# Side-chain replacements in a minibinder against the p190 RhoGAP pG2 domain

The target is the pG2 pseudoGTPase domain of Rho GTPase-activating protein 190 from Drosophila melanogaster.

Target sequence: RILCCIFCGDQYDIENIVQPLVEESTLVKANEHSIIVDVFIGDAKRRVEFILSSYHGTSQYRDELIHGYIYFYSTKRRSSLANLSILAAQNANIPLQIIAVTESGGVNAFFNSDICQFLITEGNAVADRFKGSFMTFSADQYVKFAFYNPFLKTAWDNKYE

Starting binder sequence: SERLIRDMRIMMRRMPDSLARYVAERYGPALGREVRAMATATAERELARFERGEDATEDDGGDEGMRRRIRRNLRRFLAILRRELTRILRR

Structure prediction before any mutation:
């Protein structure tokens, strides 16, 4: 009935990604650990819980059935990808959305950093290997809620498999 | 090694979508589509050039030589994308 998704990865970059969840949906409940919204998935209104977690916090939900993982990371630091492959391998049958967050600065942020280019390729490779989805956003960009719709549909359809 | 070439190929083929989406979000979907078309064509052309060996110089052999060759190809690819994007954005 409810879809539970975890936001994982680099907590410092998450604010611009999470804020549209609050502003662009029908908010049911929010606290420091989760945001519960009502949104249309397909043609039906569904309740979705987004659990705001770090790599260290996922054990708090050991009795919850998780239907999707949203892993975001910074393209400034190799360490922000450190747990991605492990998470993907441990949860290979659970839908995965990978989000690479790039620095501000328009197109120059993309072209001026070898680390950015490398980390985008690595995240893309993990998505391909585990049949997840991949996208990139700049740190100053709102991630419109509609960008999650294909992932939420996949997670909803897959939760009874 | 073949792993290094495969990783470069993946990067070059995924980059057009990332760049096009970034452009579309900031400058509109029409410009994003144009950038996607340009970047995709550039990636395929530069990959074909690399795979035909047209970029190779005297001795790019061994793992270190292949890493240098790949870095050179990626820098060329990115330089072309940057130049073409600048032209498309028209200042």
């Amino acid at each position: 009935r409810i879809l539970c998704c975890i936001f994982c990865g680099d907590q410092y970059d998450i604010e611009n990604i999470v804020q549209p969840l609050v502003e662009e949906s029908t908010l049911v409940k929010a606290n420091e650990h989760s945001i519960i919204v009502d949104v249309f998935i397909g043609d039906a209104k569904r309740r979705v819980e987004f659990i705001l977690s770090s790599y260290h916090g996922t054990s708090q939900y050991r009795d919850e059935l998780i239907h999707g993982y949203i892993y975001f990371y910074s393209t400034k630091r190799r360490s922000s990808l450190a747990n991605l492959s492990i998470l993907a391998a441990q949860n290979a049958n659970i839908p995965l959305q990978i989000i690479a967050v790039t620095e501000s600065g328009g197109v120059n942020a993309f072209f001026n950093s070898d680390i950015c280019q490398f980390l985008i390729t690595e995240g893309n490779a993990v998505a391909d290997r585990f049949k997840g989805s991949f996208m990139t956003f700049s740190a100053d960009q709102y991630v419109k809620f509609a960008f999650y719709n294909p992932f939420l549909k996949t997670a909803w359809d897959n939760k009874y498999e | 090694s073949e792993r290094l070439i495969r990783d470069m190929r993946i990067m070059m083929r995924r980059m057009p979508d990332s760049l096009a989406r970034y452009v579309a979000e900031r400058y509109g979907p029409a410009l994003g589509r144009e950038v996607r078309a340009m970047a995709t064509a550039t990636a395929e052309r530069e990959l074909a050039r690399f795979e035909r060996g047209e970029d190779a110089t005297e001795d790019d052999g061994g793992d270190e030589g292949m890493r240098r060759r790949i870095r050179r190809n990626l820098r060329r690819f990115l330089a072309i994308l940057r130049r073409e994007l600048t032209r498309i954005l028209r200042r």

All structures and binding changes described here come from computer predictions, not laboratory measurements.

## Design 1

With phenylalanine in place of Arg14 and threonine in place of Tyr22, both in the binder's first helix, predicted affinity is lower than for the starting design. The starting binder cannot be placed reliably on the target, and neither can this variant, so contacts offer no explanation. The start remains the current lead.

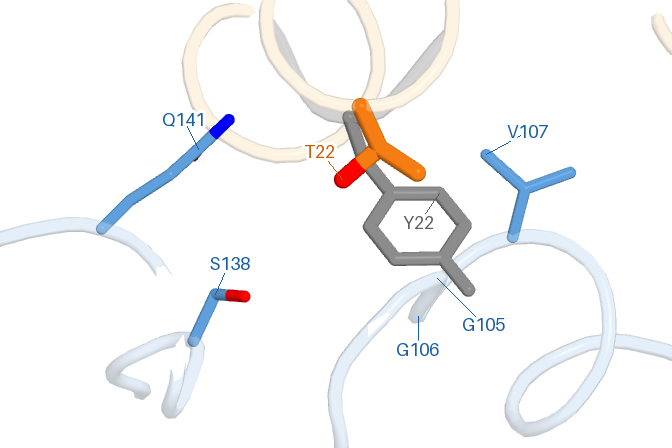
Threonine in place of Tyr22 near target Gly106, Val107 and Ser138, with the old binder laid onto the new pose; the old side chain is gray, the new one orange and the target's residues blue. Throughout, dashed lines are the polar contacts of just the one model drawn; the discussion ignores those that don't recur across predictions.

## Design 2

Glutamine in place of the binder's Arg14 and asparagine in place of its Tyr22 are expected to hurt binding. Neutral amides replace a positive charge and an aromatic ring, but the binding geometry is too uncertain to say which loss matters. Neither replacement is kept.

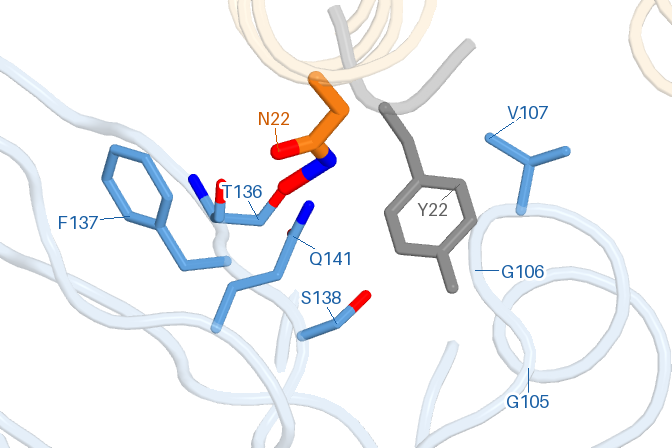
Asparagine in place of Tyr22, shown with target Gly106, Val107, Thr136 and Phe137.

## Design 3

This binder carries histidine in place of Glu25 in helix 1, with histidine in place of Arg75 and isoleucine in place of Leu85 in helix 3. The combination is computed to be unfavorable and is dropped. Both histidine and isoleucine generally favor helices less than the residues they replace, a possible cost, though there are no dependable contacts to examine.

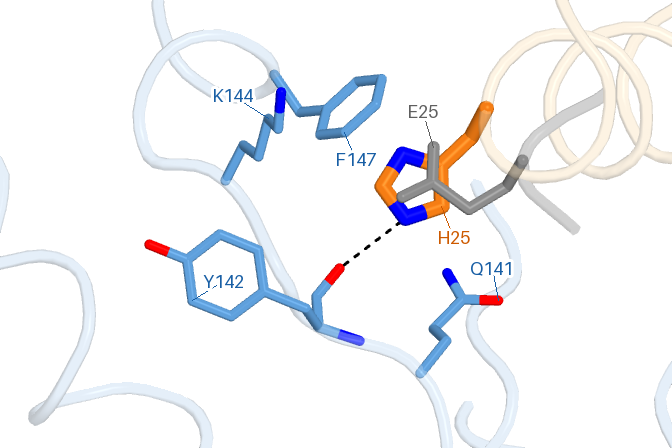
Histidine in place of Glu25, shown with target Gln141, Tyr142, Lys144 and Phe147.

## Design 4

A design with asparagine in place of Tyr22 and tyrosine in place of Arg82 is expected to be a weaker binder than the current lead, which stays. Helix 1 loses an aromatic ring and helix 3 gains one, but how either helix meets the target is unresolved.

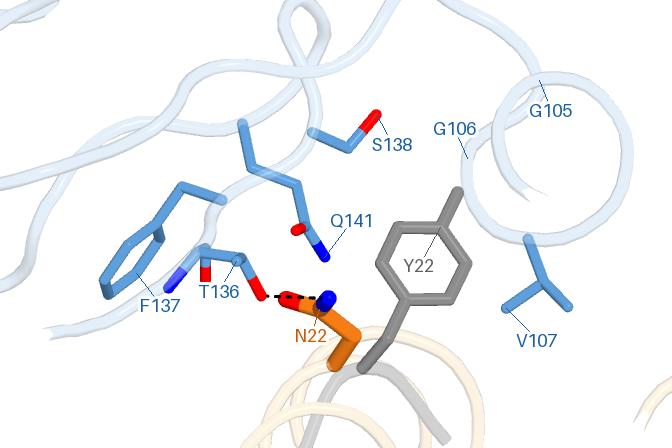
Asparagine in place of Tyr22, with target Gly106, Val107, Thr136 and Ser138 among the residues drawn.

## Design 5

The binder's first helix takes histidine in place of Met11, alanine in place of Met15 and serine in place of Tyr22. Predicted affinity is lower, and the start stays in the lead. The placement is again unreliable, but every design so far with a small polar residue at position 22 has fared worse. That position may need nonpolar bulk, although other replacements cloud each comparison.

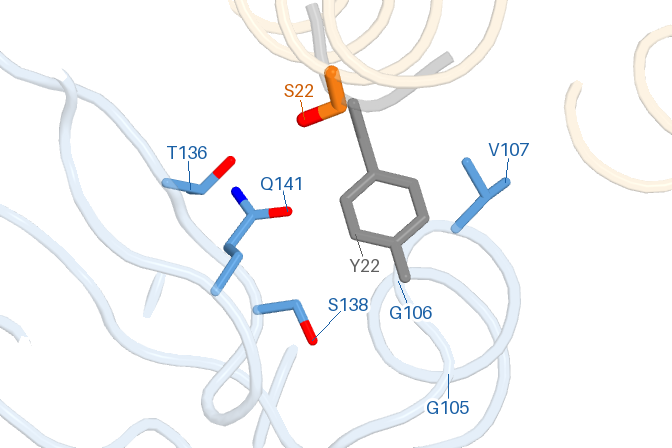
Serine in place of Tyr22, shown with target Gly106, Val107 and Thr136.

## Design 6

Serine in place of Arg14, leucine in place of Arg21 and tyrosine in place of Arg26 leave predicted affinity about the same. Removing these positive charges from the binder's first helix does not settle it into a clear position on the target. None is carried forward.

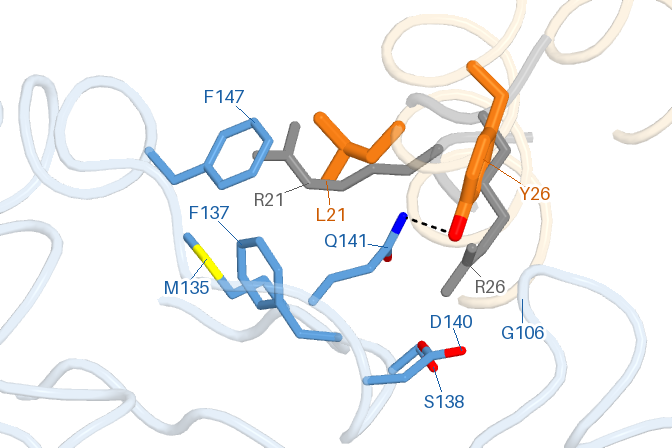
Tyrosine in place of Arg26 and leucine in place of Arg21, shown with target Gly106, Met135, Phe137 and Phe147.

## Design 7

Giving the binder glutamine in place of Arg14, tyrosine in place of Arg21 and tyrosine in place of Leu85 is computed to be unfavorable. Helices 1 and 3 each gain a bulky ring, but without a trustworthy model of the complex the cause stays open. The current lead is unchanged.

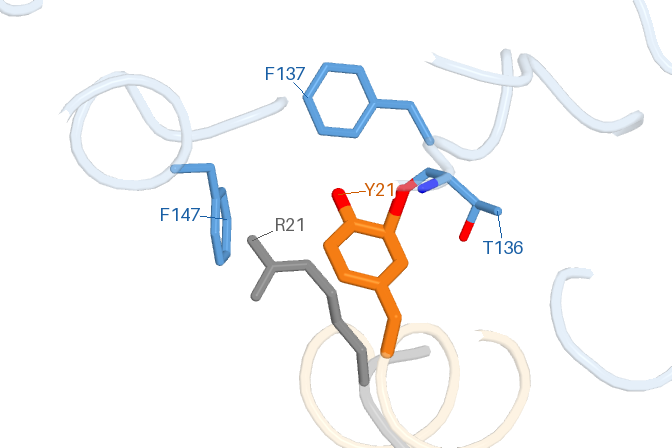
Tyrosine in place of Arg21, shown with target Thr136, Phe137 and Phe147.

## Design 8

Here the binder has leucine in place of Met11, glutamine in place of Glu25 and lysine in place of Arg82. It is expected to bind about as well as the current lead, and is not adopted. The replacements are chemically mild apart from the charge lost at position 25, and the binding geometry remains uncertain.

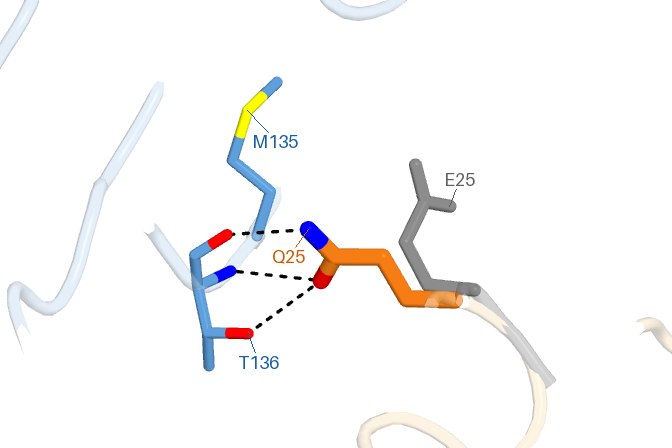
Glutamine in place of Glu25 near target Met135 and Thr136, with the old binder laid onto the new pose.

## Design 9

With glutamine in place of Met11, lysine in place of Arg21 and glutamine in place of Glu25, the modelled interface improves greatly. This design becomes the current lead.

Helix 1 now has a well-defined position on the target. Binder Lys21 hydrogen-bonds to Asn124 on a target helix, while binder Gln25 rests against Met135 on a target strand. A neutral amide plausibly suits that nonpolar neighbor better than a charged glutamate. Binder Gln11 makes no consistent contact with the target.

No single replacement can take the credit. Gln25 also appears in design 8 without a gain, so any benefit from it seems to depend on its companions.

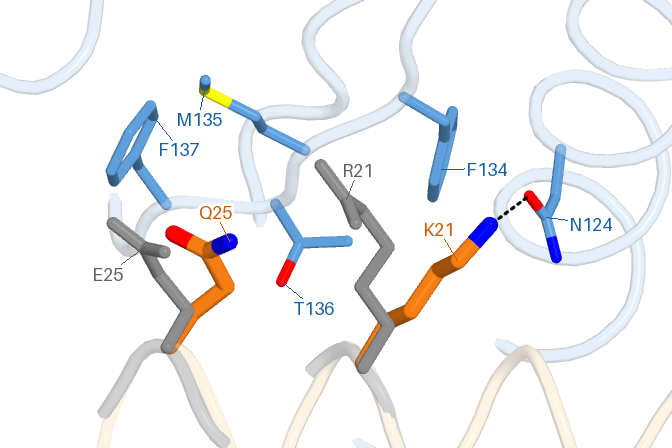
Glutamine in place of Glu25 and lysine in place of Arg21 near target Asn124, Phe134 and Met135, with the old binder laid onto the new pose.

## Design 10

Phenylalanine in place of Arg26 in helix 1 and isoleucine in place of Leu89 in helix 3 are expected to help binding. Both join the current lead.

Binder Arg26 hydrogen-bonds to target Thr102, Thr136, Ser138 and the backbone of Phe137. The phenylalanine gives up those bonds and lies against target Gly106 and Val107. Hydrogen bonds at a surface compete with water, so covering a nonpolar patch may be worth more. Binder position 89 only grazes target Val107 with either side chain, though its contribution cannot be separated out.

Elsewhere, binder Met15 gains contact with target Phe118, and binder Ser18 with target Ile120. There are apparent costs too, including lost hydrogen bonds from binder Ser18 and Arg82 to target Asn124 and Asn108, respectively. Binder Asp17 also comes close to the like-charged target Asp128.

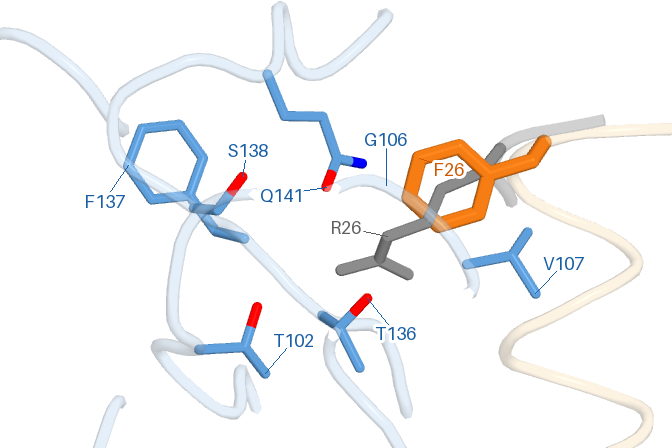
Phenylalanine in place of Arg26, shown with target Thr102, Gly106, Val107, Thr136 and Ser138.

## Design 11

Alanine in place of Ser18 and isoleucine in place of Tyr22, both in helix 1, give higher predicted affinity, and this design takes over as the current lead.

Binder Ser18 touches target Ile120, Thr121 and Asn124 and hydrogen-bonds to Thr121. Alanine keeps only the Asn124 contact, but its strong preference for helices may compensate. At binder position 22, isoleucine loses tyrosine's packing and backbone hydrogen bond with target Gly106, while still meeting target Val107, Phe110, Ile120 and Thr136. A compact hydrocarbon probably suits this largely nonpolar patch, which also fits the poorer results with threonine, asparagine and serine.

Binder Arg14 gains a salt bridge to target Glu122, and binder Leu78 reaches target Phe110, while binder Met15 and Leu74 lose touch with target Phe118. The gain belongs to the two replacements together.

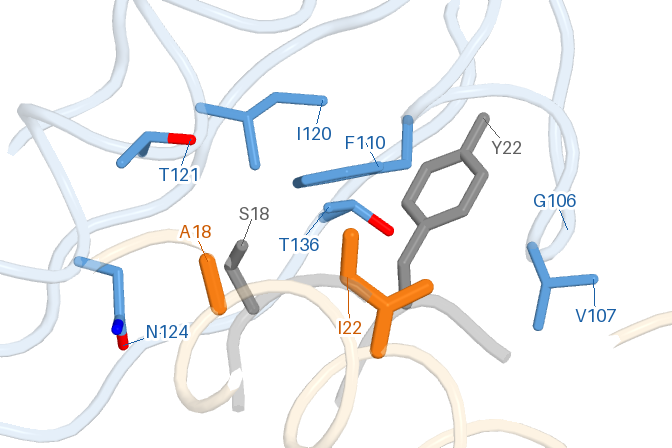
Isoleucine in place of Tyr22 and alanine in place of Ser18, shown with target Val107, Phe110, Ile120, Thr121 and Asn124.

## Design 12

With serine in place of Gln11 in helix 1 and tyrosine in place of Leu78 in helix 3, the modelled interface deteriorates sharply. Both are discarded.

In the current lead, binder Gln11 lies against target Phe118, whereas the shorter serine merely brushes target Thr121. Binder Leu78 meets target Phe110, Phe111 and Gln117, but tyrosine retains only Gln117. Binder Met15 also loses target Phe110 and Gln117, although binder Ile89 gains packing against target Val107. A rigid, hydroxyl-bearing ring may fit poorly beside the target's phenylalanines, but the serine could share the blame.

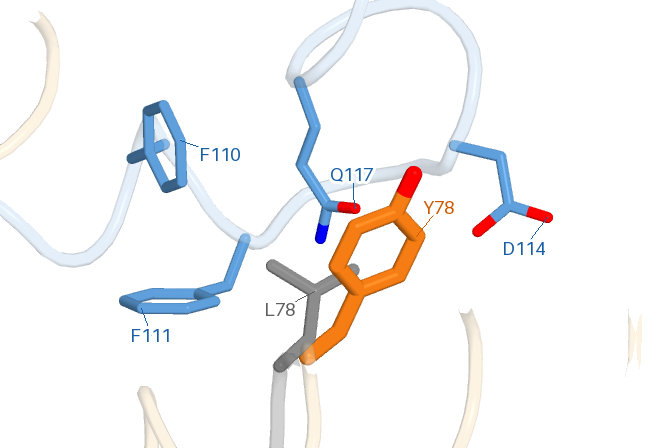
Tyrosine in place of Leu78, shown with target Phe110, Phe111, Asp114 and Gln117.

## Design 13

Isoleucine in place of Val23 in helix 1 and valine in place of Leu81 in helix 3 are computed to be roughly neutral, so the current lead stands.

Binder position 23 still touches target Val107, and position 81 still touches target Phe111. Binder Lys21 and Gln25 pick up target Phe134 and Phe147, respectively, while binder Tyr27 loses target Val107. Both replaced positions appear to tolerate a modest change in hydrocarbon size, at least in combination.

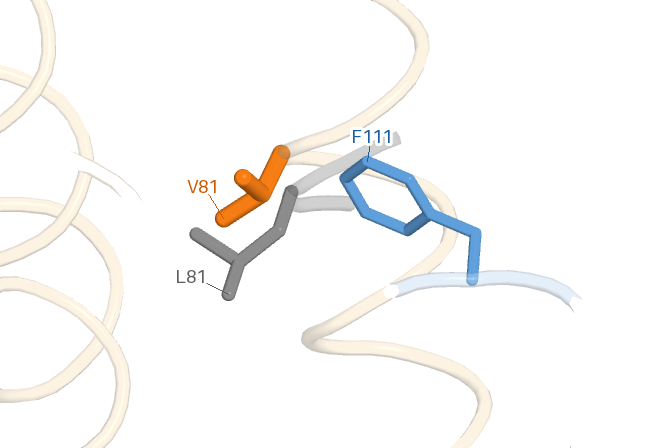
Valine in place of Leu81, shown with target Phe111.

## Design 14

A design with phenylalanine in place of Gln11 and lysine in place of Arg82 is expected to be a weaker binder, and is set aside.

The new ring touches target Gln117 and Thr121 as well as glutamine's partner, Phe118, and lysine keeps arginine's contact with target Phe111. However, binder Leu78 loses target Phe110 and Phe111, and binder Met15 loses target Gln117. Extra bulk at position 11 may gain local contacts at the expense of packing nearby, though the lysine cannot be ruled out as a cause.

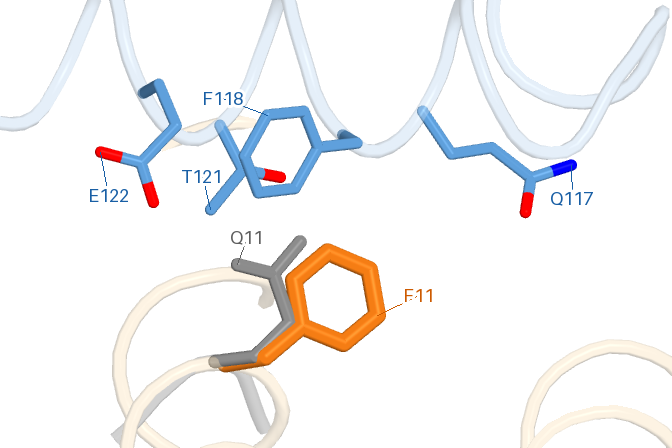
Phenylalanine in place of Gln11, shown with target Gln117, Phe118, Thr121 and Glu122.

## Design 15

Valine in place of Gln11 and threonine in place of Lys21 are expected to hurt binding, leaving the current lead as it is.

Valine preserves the contact with target Phe118. Threonine still hydrogen-bonds to target Asn124 and now touches target Phe134, but it lacks lysine's packing against Asn124 and its salt bridge to target Asp128. The bridge from binder Arg14 to target Glu122 also disappears, as does binder Met15's contact with target Gln117. Binder Asp17 no longer sits near Asp128, but the lost charge pairs may outweigh that relief. Both new residues are also beta-branched, which could destabilize helix 1.

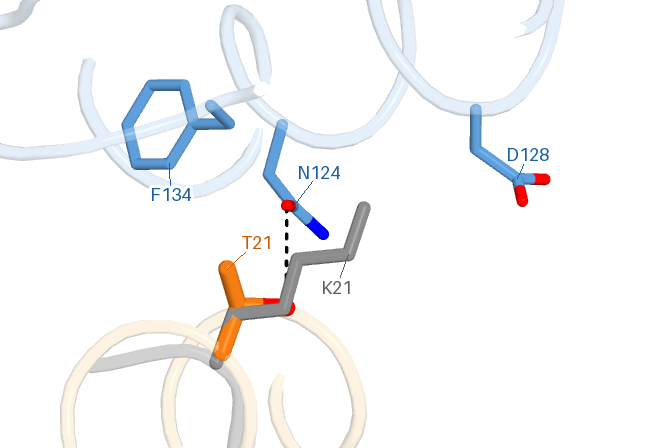
Threonine in place of Lys21, shown with target Asn124, Asp128 and Phe134.

## What this target wants from a binder

Design 11 is the best of the series, with far higher predicted affinity than the start. It carries Gln11, Ala18, Lys21, Ile22, Gln25, Phe26 and Ile89 as replacements.

Final binder sequence: SERLIRDMRIQMRRMPDALAKIVAQFYGPALGREVRAMATATAERELARFERGEDATEDDGGDEGMRRRIRRNLRRFLAILRRELTRIIRR

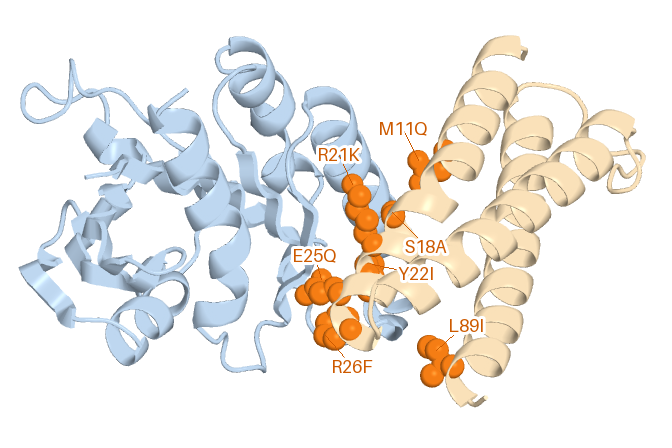
The whole final complex, with the target pale blue, the binder pale orange and the side chains that differ from the start as orange spheres.

The predictions favor a nonpolar core over target Val107, Phe110, Phe111 and Ile120. The binder's first helix supplies Met15, Leu19, Ile22, Val23 and Tyr27, with Phe26 against target Gly106. Its third helix adds Leu78, Leu81 and Leu85, and Arg82 also leans on target Phe111. Medium-sized aliphatic side chains look best suited to positions 22 and 78.

Around that core, the models favor positive charges at binder positions 14 and 21, facing target Glu122 and Asp128. They also favor a small residue at 18 and neutral glutamines at 11 and 25, the latter hydrogen-bonding to the backbone of target Thr136.

The predictions argue against small polar residues at binder position 22, tyrosine at 78, losing the charge at 21, and changes that pull Met15 and Leu78 from their partners. Serine, valine and phenylalanine at 11 likewise appear only in designs predicted to be weaker. Since every design combines replacements, these preferences for individual positions remain inferences.